Q: The target is the PID domain of rat DCC-interacting protein 13-beta.

Target sequence: SLLQQMFIVRFLGSMAVKTDSTTEVIYEAMRQVLAARAIHNIFRTTESHLMVTSQTLRLIDPQTQVSRACFELTSVTQFAAHQENKRLVGFVIRVPESTGEESLSTYIFESNSEGEKICYAINLGKEIIEVQKDPEALARLMLSVPLTND

Starting minibinder sequence: MIALEPFRFRLQGRDYEVTVAFPDGVKFDVYVDTPEDRRDIARLLRDLRALFPPDEAAEIIAESLEARRRNQ

A model of the two together, with the target as the first chain:
Amino acid sequence: SLLQQMFIVRFLGSMAVKTDSTTEVIYEAMRQVLAARAIHNIFRTTESHLMVTSQTLRLIDPQTQVSRACFELTSVTQFAAHQENKRLVGFVIRVPESTGEESLSTYIFESNSEGEKICYAINLGKEIIEVQKDPEALARLMLSVPLTND
Amino acid sequence: MIALEPFRFRLQGRDYEVTVAFPDGVKFDVYVDTPEDRRDIARLLRDLRALFPPDEAAEIIAESLEARRRNQ
């Protein structure tokens, strides 16, 4: 992949949502996931490495390097970081179901105050997908932005 | 990431269904009173107070404490 940026995150939870028309569904999911964790006394979190590429969002166990989850970047239809709590970030995944219908789920994470950087990386990955058909546009994009965050 | 059963609950007259992530052995390990656990709890409570109106945050915290009492 042309893009490879890695972030430390902790998965907090997910919920089915009815729409992906605005980022408000992500902010509401942040509230509901945190409420659920509190109500059910689930306080601990588990660290993962989130690898953002122009093809996927992948959650990797830092101890074993085994993939815990992998989402196609094209399936990410919304993403947002919380404007005041920079630790909180989420994205909406659109998935075909076996019934032929699609479902929308919002996934909520905590980061090391890198929510905006994660969203920038996702946006960059989606831009790469859009310009892949035009070598000159792709070359200009690659020269103007960092592809890794080592 | 462990896929878990969704939790269903009612808050302020609305119904919710949320799936949360658990560490391995989470039910038994969540109640260990380590400095790390105390930091995780404090962070969650702080986030609740920032993200919800005060009355809703208080209701969620009260539900959390009641659940803990039921499990003791």

A: Every structure and binding effect discussed here is a computational prediction, not a measurement.

Q: The first step makes F22Y in the binder's second strand and I41E in its first helix. F22 rests on target I42, and I41 on target F43. What happens?

A: The pair is predicted to improve binding and becomes the current lead. Both new residues keep those partners, while binder L4 and A21 gain contact with target F11 and L12, respectively. Better-seated strands may explain it, though neither change can be credited alone.

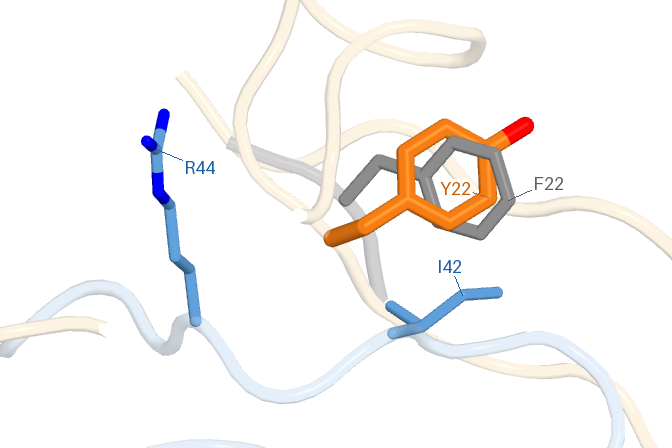
F22Y near target I42 and R44, with the old side chain gray, the new one orange and target residues blue. Dashes in these pictures mark polar contacts in a single prediction; the text follows the consensus of the predictions, so the two can differ.

Q: What about E17F and E41K? E17, in the second strand, grazes target M15, and E41 lies against target F43.

A: Predicted binding is about the same, so the current lead stays. F17 only brushes target M15 and A16, and K41 still meets F43, suggesting that position 41 tolerates either charge.

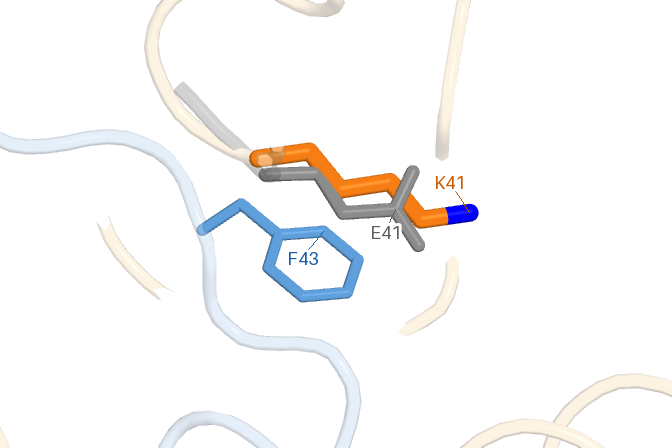
E41K beside target F43.

Q: Next come Y16H and A21V, both in the second strand. Y16 touches target Q32, while A21 touches target F11 and L12 and hydrogen-bonds through its backbone to L12 and R37.

A: These probably impair predicted binding and are dropped. H16 adds a hydrogen bond to Q32, but V21 loses L12, backbone bond included. The branched valine may crowd the pairing between binder and target strands.

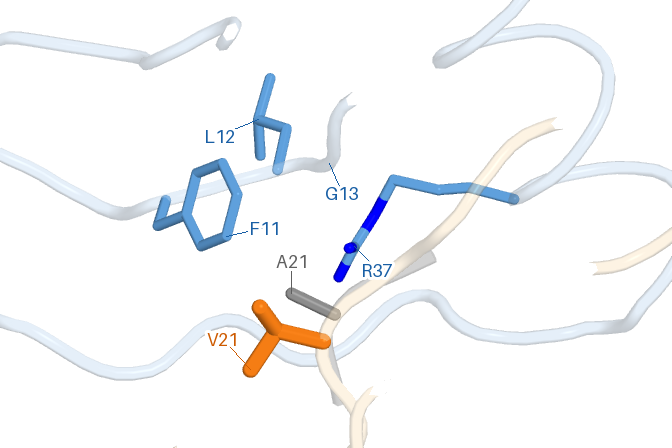
A21V with target F11, L12, G13 and R37.

Q: And Y16R with D40I? Y16 sits against target Q32, and D40, in the first helix, against target F43.

A: There is little change in modelled binding, and neither is kept. R16 forms a salt bridge with target E28 and a hydrogen bond to Q32, while I40 stays on F43. The new polar bonds may only repay the cost of shedding water.

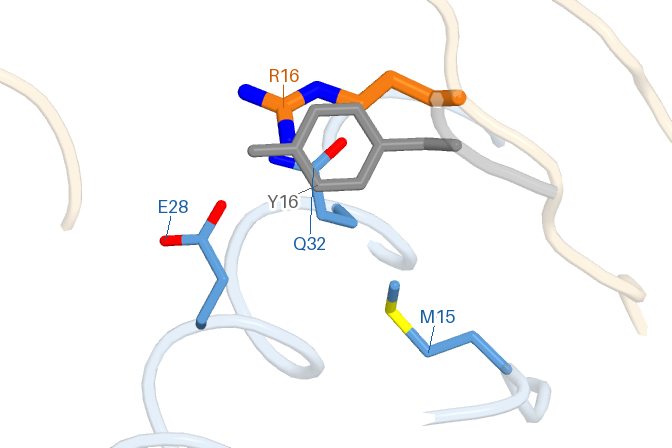
Y16R near target M15, E28 and Q32.

Q: How do P23L and R43N fare? P23, in the second strand, touches target R44. R43, in the first helix, forms a salt bridge with target E110 and leans on target R87, close to that residue's positive charge and R10's.

A: They are predicted to impair binding severely and are discarded. L23 reaches target T46 as well as R44, but N43 hardly reaches R87 or E110. Losing the salt bridge may outweigh any relief from repulsion, and losing proline's rigidity could also matter.

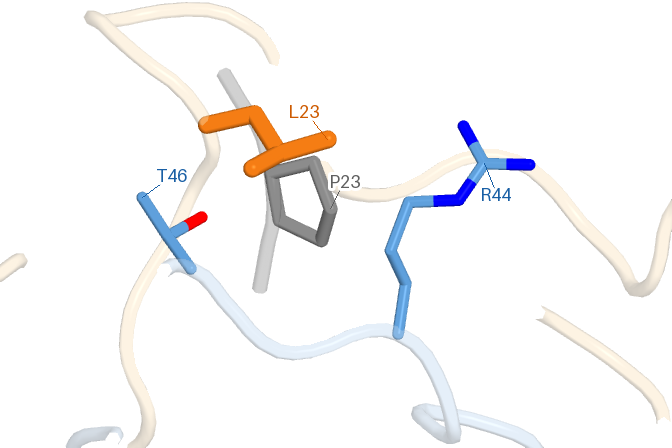
P23L beside target R44 and T46.

Q: What of Y16G and A67I? Y16 contacts target Q32, and A67, in the second helix, skims target I39 and N41.

A: Computed binding is probably impaired, so the current lead holds. I67 settles against I39, but G16 has no lasting partner, and binder V18 loses target M15. Glycine may loosen the strand as well as remove a contact.

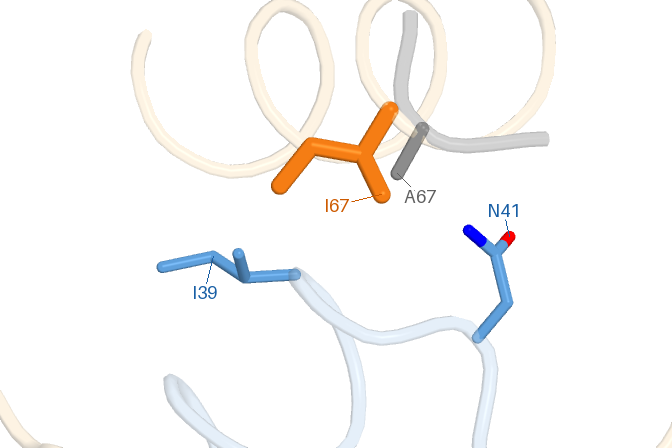
A67I near target I39 and N41.

Q: Suppose D40G removes the side chain on target F43, and A67N replaces the alanine near target I39 and N41?

A: Binding is predicted to stay roughly level, and the pair is set aside. G40 keeps only faint contact with F43, while N67 hydrogen-bonds to the backbone of I39. A small loss and a small gain may cancel.

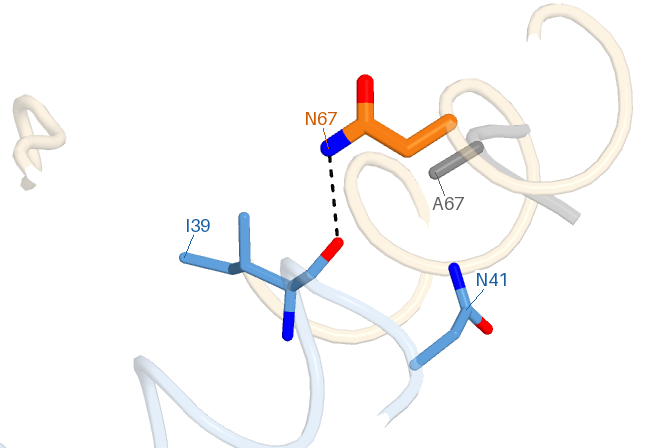
A67N beside target I39 and N41.

Q: The next step makes T19I and E63Q. T19, in the second strand, pairs backbone to backbone with target S14, and E63, in the second helix, touches target I39.

A: This step is predicted to improve binding, and both changes join the current lead. Their contacts stay the same and so do not explain the gain. Elsewhere, the backbone of binder R8 bonds to target H40. Isoleucine's preference for strands may help steady the pairing.

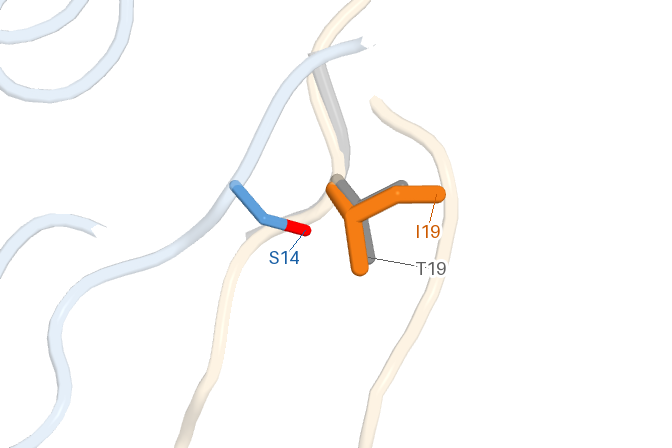
T19I next to target S14.

Q: Then D37N and S64V? D37, in the first helix, has a salt bridge to target R44. S64, in the second, hydrogen-bonds to the backbone of target A38 and, through its own backbone, to target N41.

A: No real shift in binding is predicted, and the current lead stands. N37 loses the salt bridge, while V64 swaps the A38 hydrogen bond for nonpolar contact and retains N41. Either the lost bonds matter little or the new packing compensates.

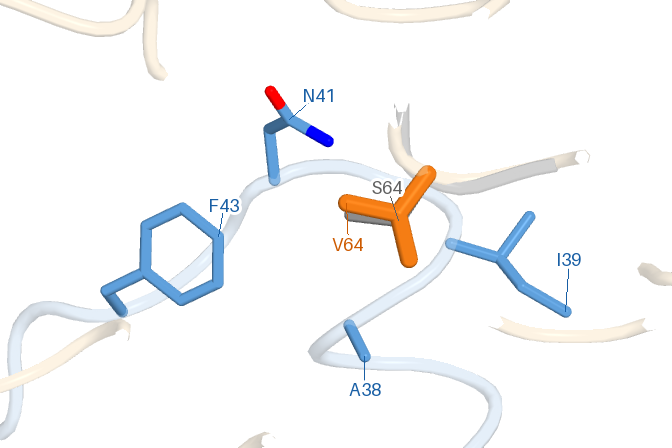
S64V among target A38, I39, N41 and F43.

Q: What follows from F9E and Y22W? F9, in the first strand, covers target Q32, A35, A36 and I39, and Y22 rests on target I42.

A: Expected binding comes out about even, and neither is adopted. Both new residues lack steady target contact, and the binder shifts, bringing its I2 and L4 onto target H40. That rearrangement may compensate, so F9 could still matter in the original placement.

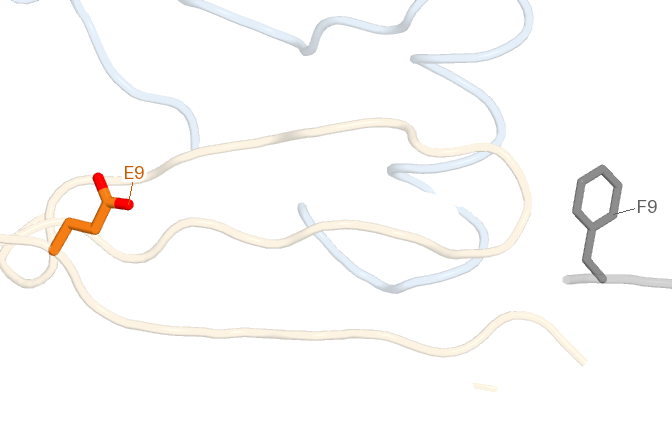
F9E, with the old binder overlaid on the new pose and no target residue near enough to draw.

Q: How about L44F and D47Y in the first helix? L44 nestles among target L34, R37, A38 and F43. D47 has a hydrogen bond to target N85 and a salt bridge to target R87.

A: They leave predicted binding essentially unchanged and are not retained. F44 adds target L12 and T45 but loses A38. Y47 spreads over target L34, N85, R87, L88 and E110, hydrogen-bonding to R87 and E110. The wider coverage may merely offset the lost salt bridge and disturbed packing nearby.

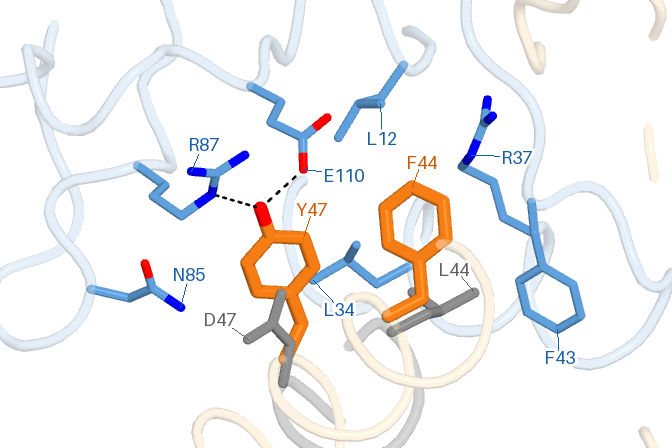
L44F and D47Y with target L12, L34, R37, F43, N85, R87 and E110.

Q: In that same helix, what do E41Y and R43Y do? E41 touches target F43, while binder R43 lies on target R87 and pairs with target E110.

A: A large impairment of binding is predicted, and both are rejected. The binder cannot be placed reliably, so there are no new contacts to interpret. Both steps that replace R43 fare badly, which suggests it matters, although neither isolates it.

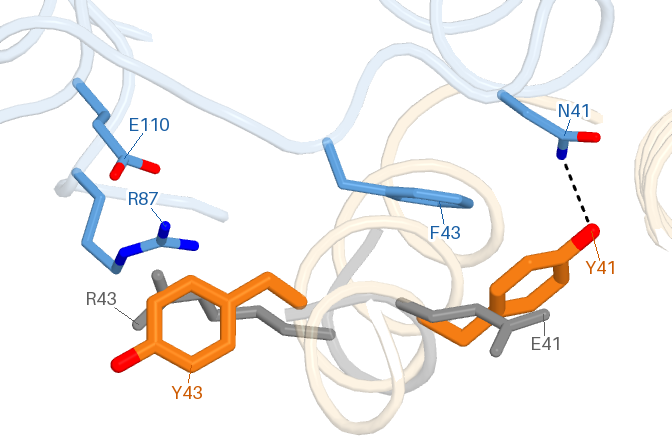
R43Y and E41Y with target N41, F43, R87 and E110.

Q: What if I19T restores threonine opposite target S14, while S64A removes the hydroxyl bonded to target A38?

A: That is predicted to impair binding, so I19 and S64 remain. T19 keeps the S14 backbone bond, and A64 touches target I39 and retains target N41. Since the step with S64V loses the hydroxyl without evident cost, giving up I19 is a plausible cause, though alanine also lacks valine's contact with A38.

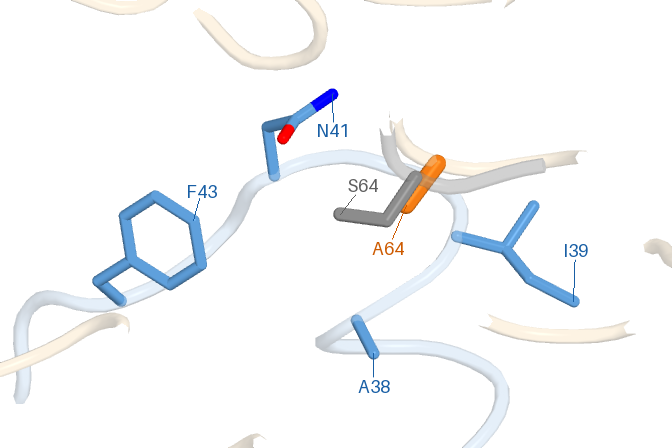
S64A among target A38, I39, N41 and F43.

Q: And D29G with A67T? D29, in a loop, has no stable target partner in the current lead, and A67 lightly touches target I39 and N41.

A: Binding is predicted to improve slightly, making this the current lead. G29 just brushes target H40 and N41. T67 contacts both and hydrogen-bonds to the backbone of I39, while binder S64 and R68 gain hydrogen bonds to N41. This small polar network may account for the edge, though the two changes are not separated.

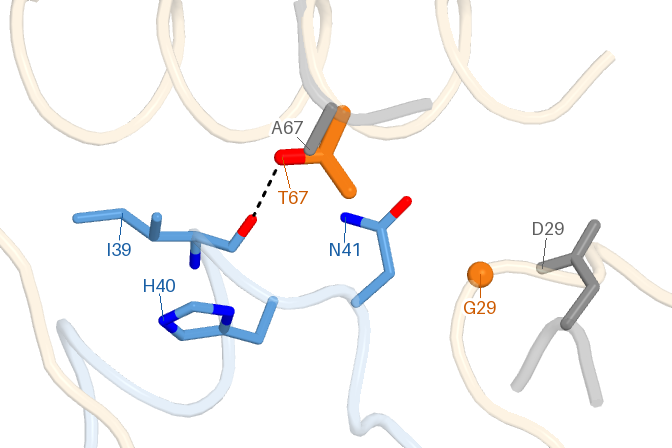
A67T and D29G near target I39, H40 and N41.

Q: Which design is best overall?

A: It carries T19I, F22Y, D29G, I41E, E63Q and A67T, which together are predicted to improve binding greatly over the start.

Its sequence: MIALEPFRFRLQGRDYEVIVAYPDGVKFGVYVDTPEDRRDEARLLRDLRALFPPDEAAEIIAQSLETRRRNQ

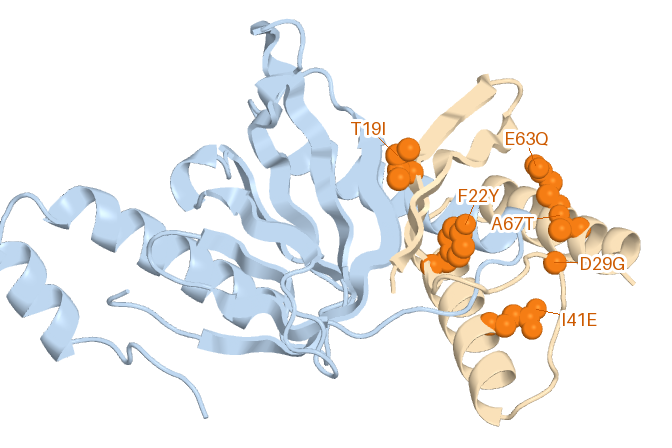
The whole final complex, with the target pale blue, the binder pale orange and side chains that differ from the start as orange spheres.

Q: What does this target want from a binder?

A: The predictions favor a strand paired with the backbone of target L12 and S14, apparently best with isoleucine at binder position 19 and a small residue at 21. They also favor nonpolar cover over the target helix and loop from R31 to F43, supplied by binder F7, F9, V18, V20, Y22, L44, L48, L51, F52 and I60.

Around that core, the favored design pairs binder R43 with target E110 and places small hydrogen-bonding side chains at 64 and 67. Binder D37 and D47 meet target arginines but seem replaceable, and position 41 accepts either charge.

Because the changes come in pairs, the cautions are inferences. The predictions argue most strongly against replacing binder R43, and more tentatively against losing P23 or I19, putting valine at 21, or putting glycine or histidine at 16.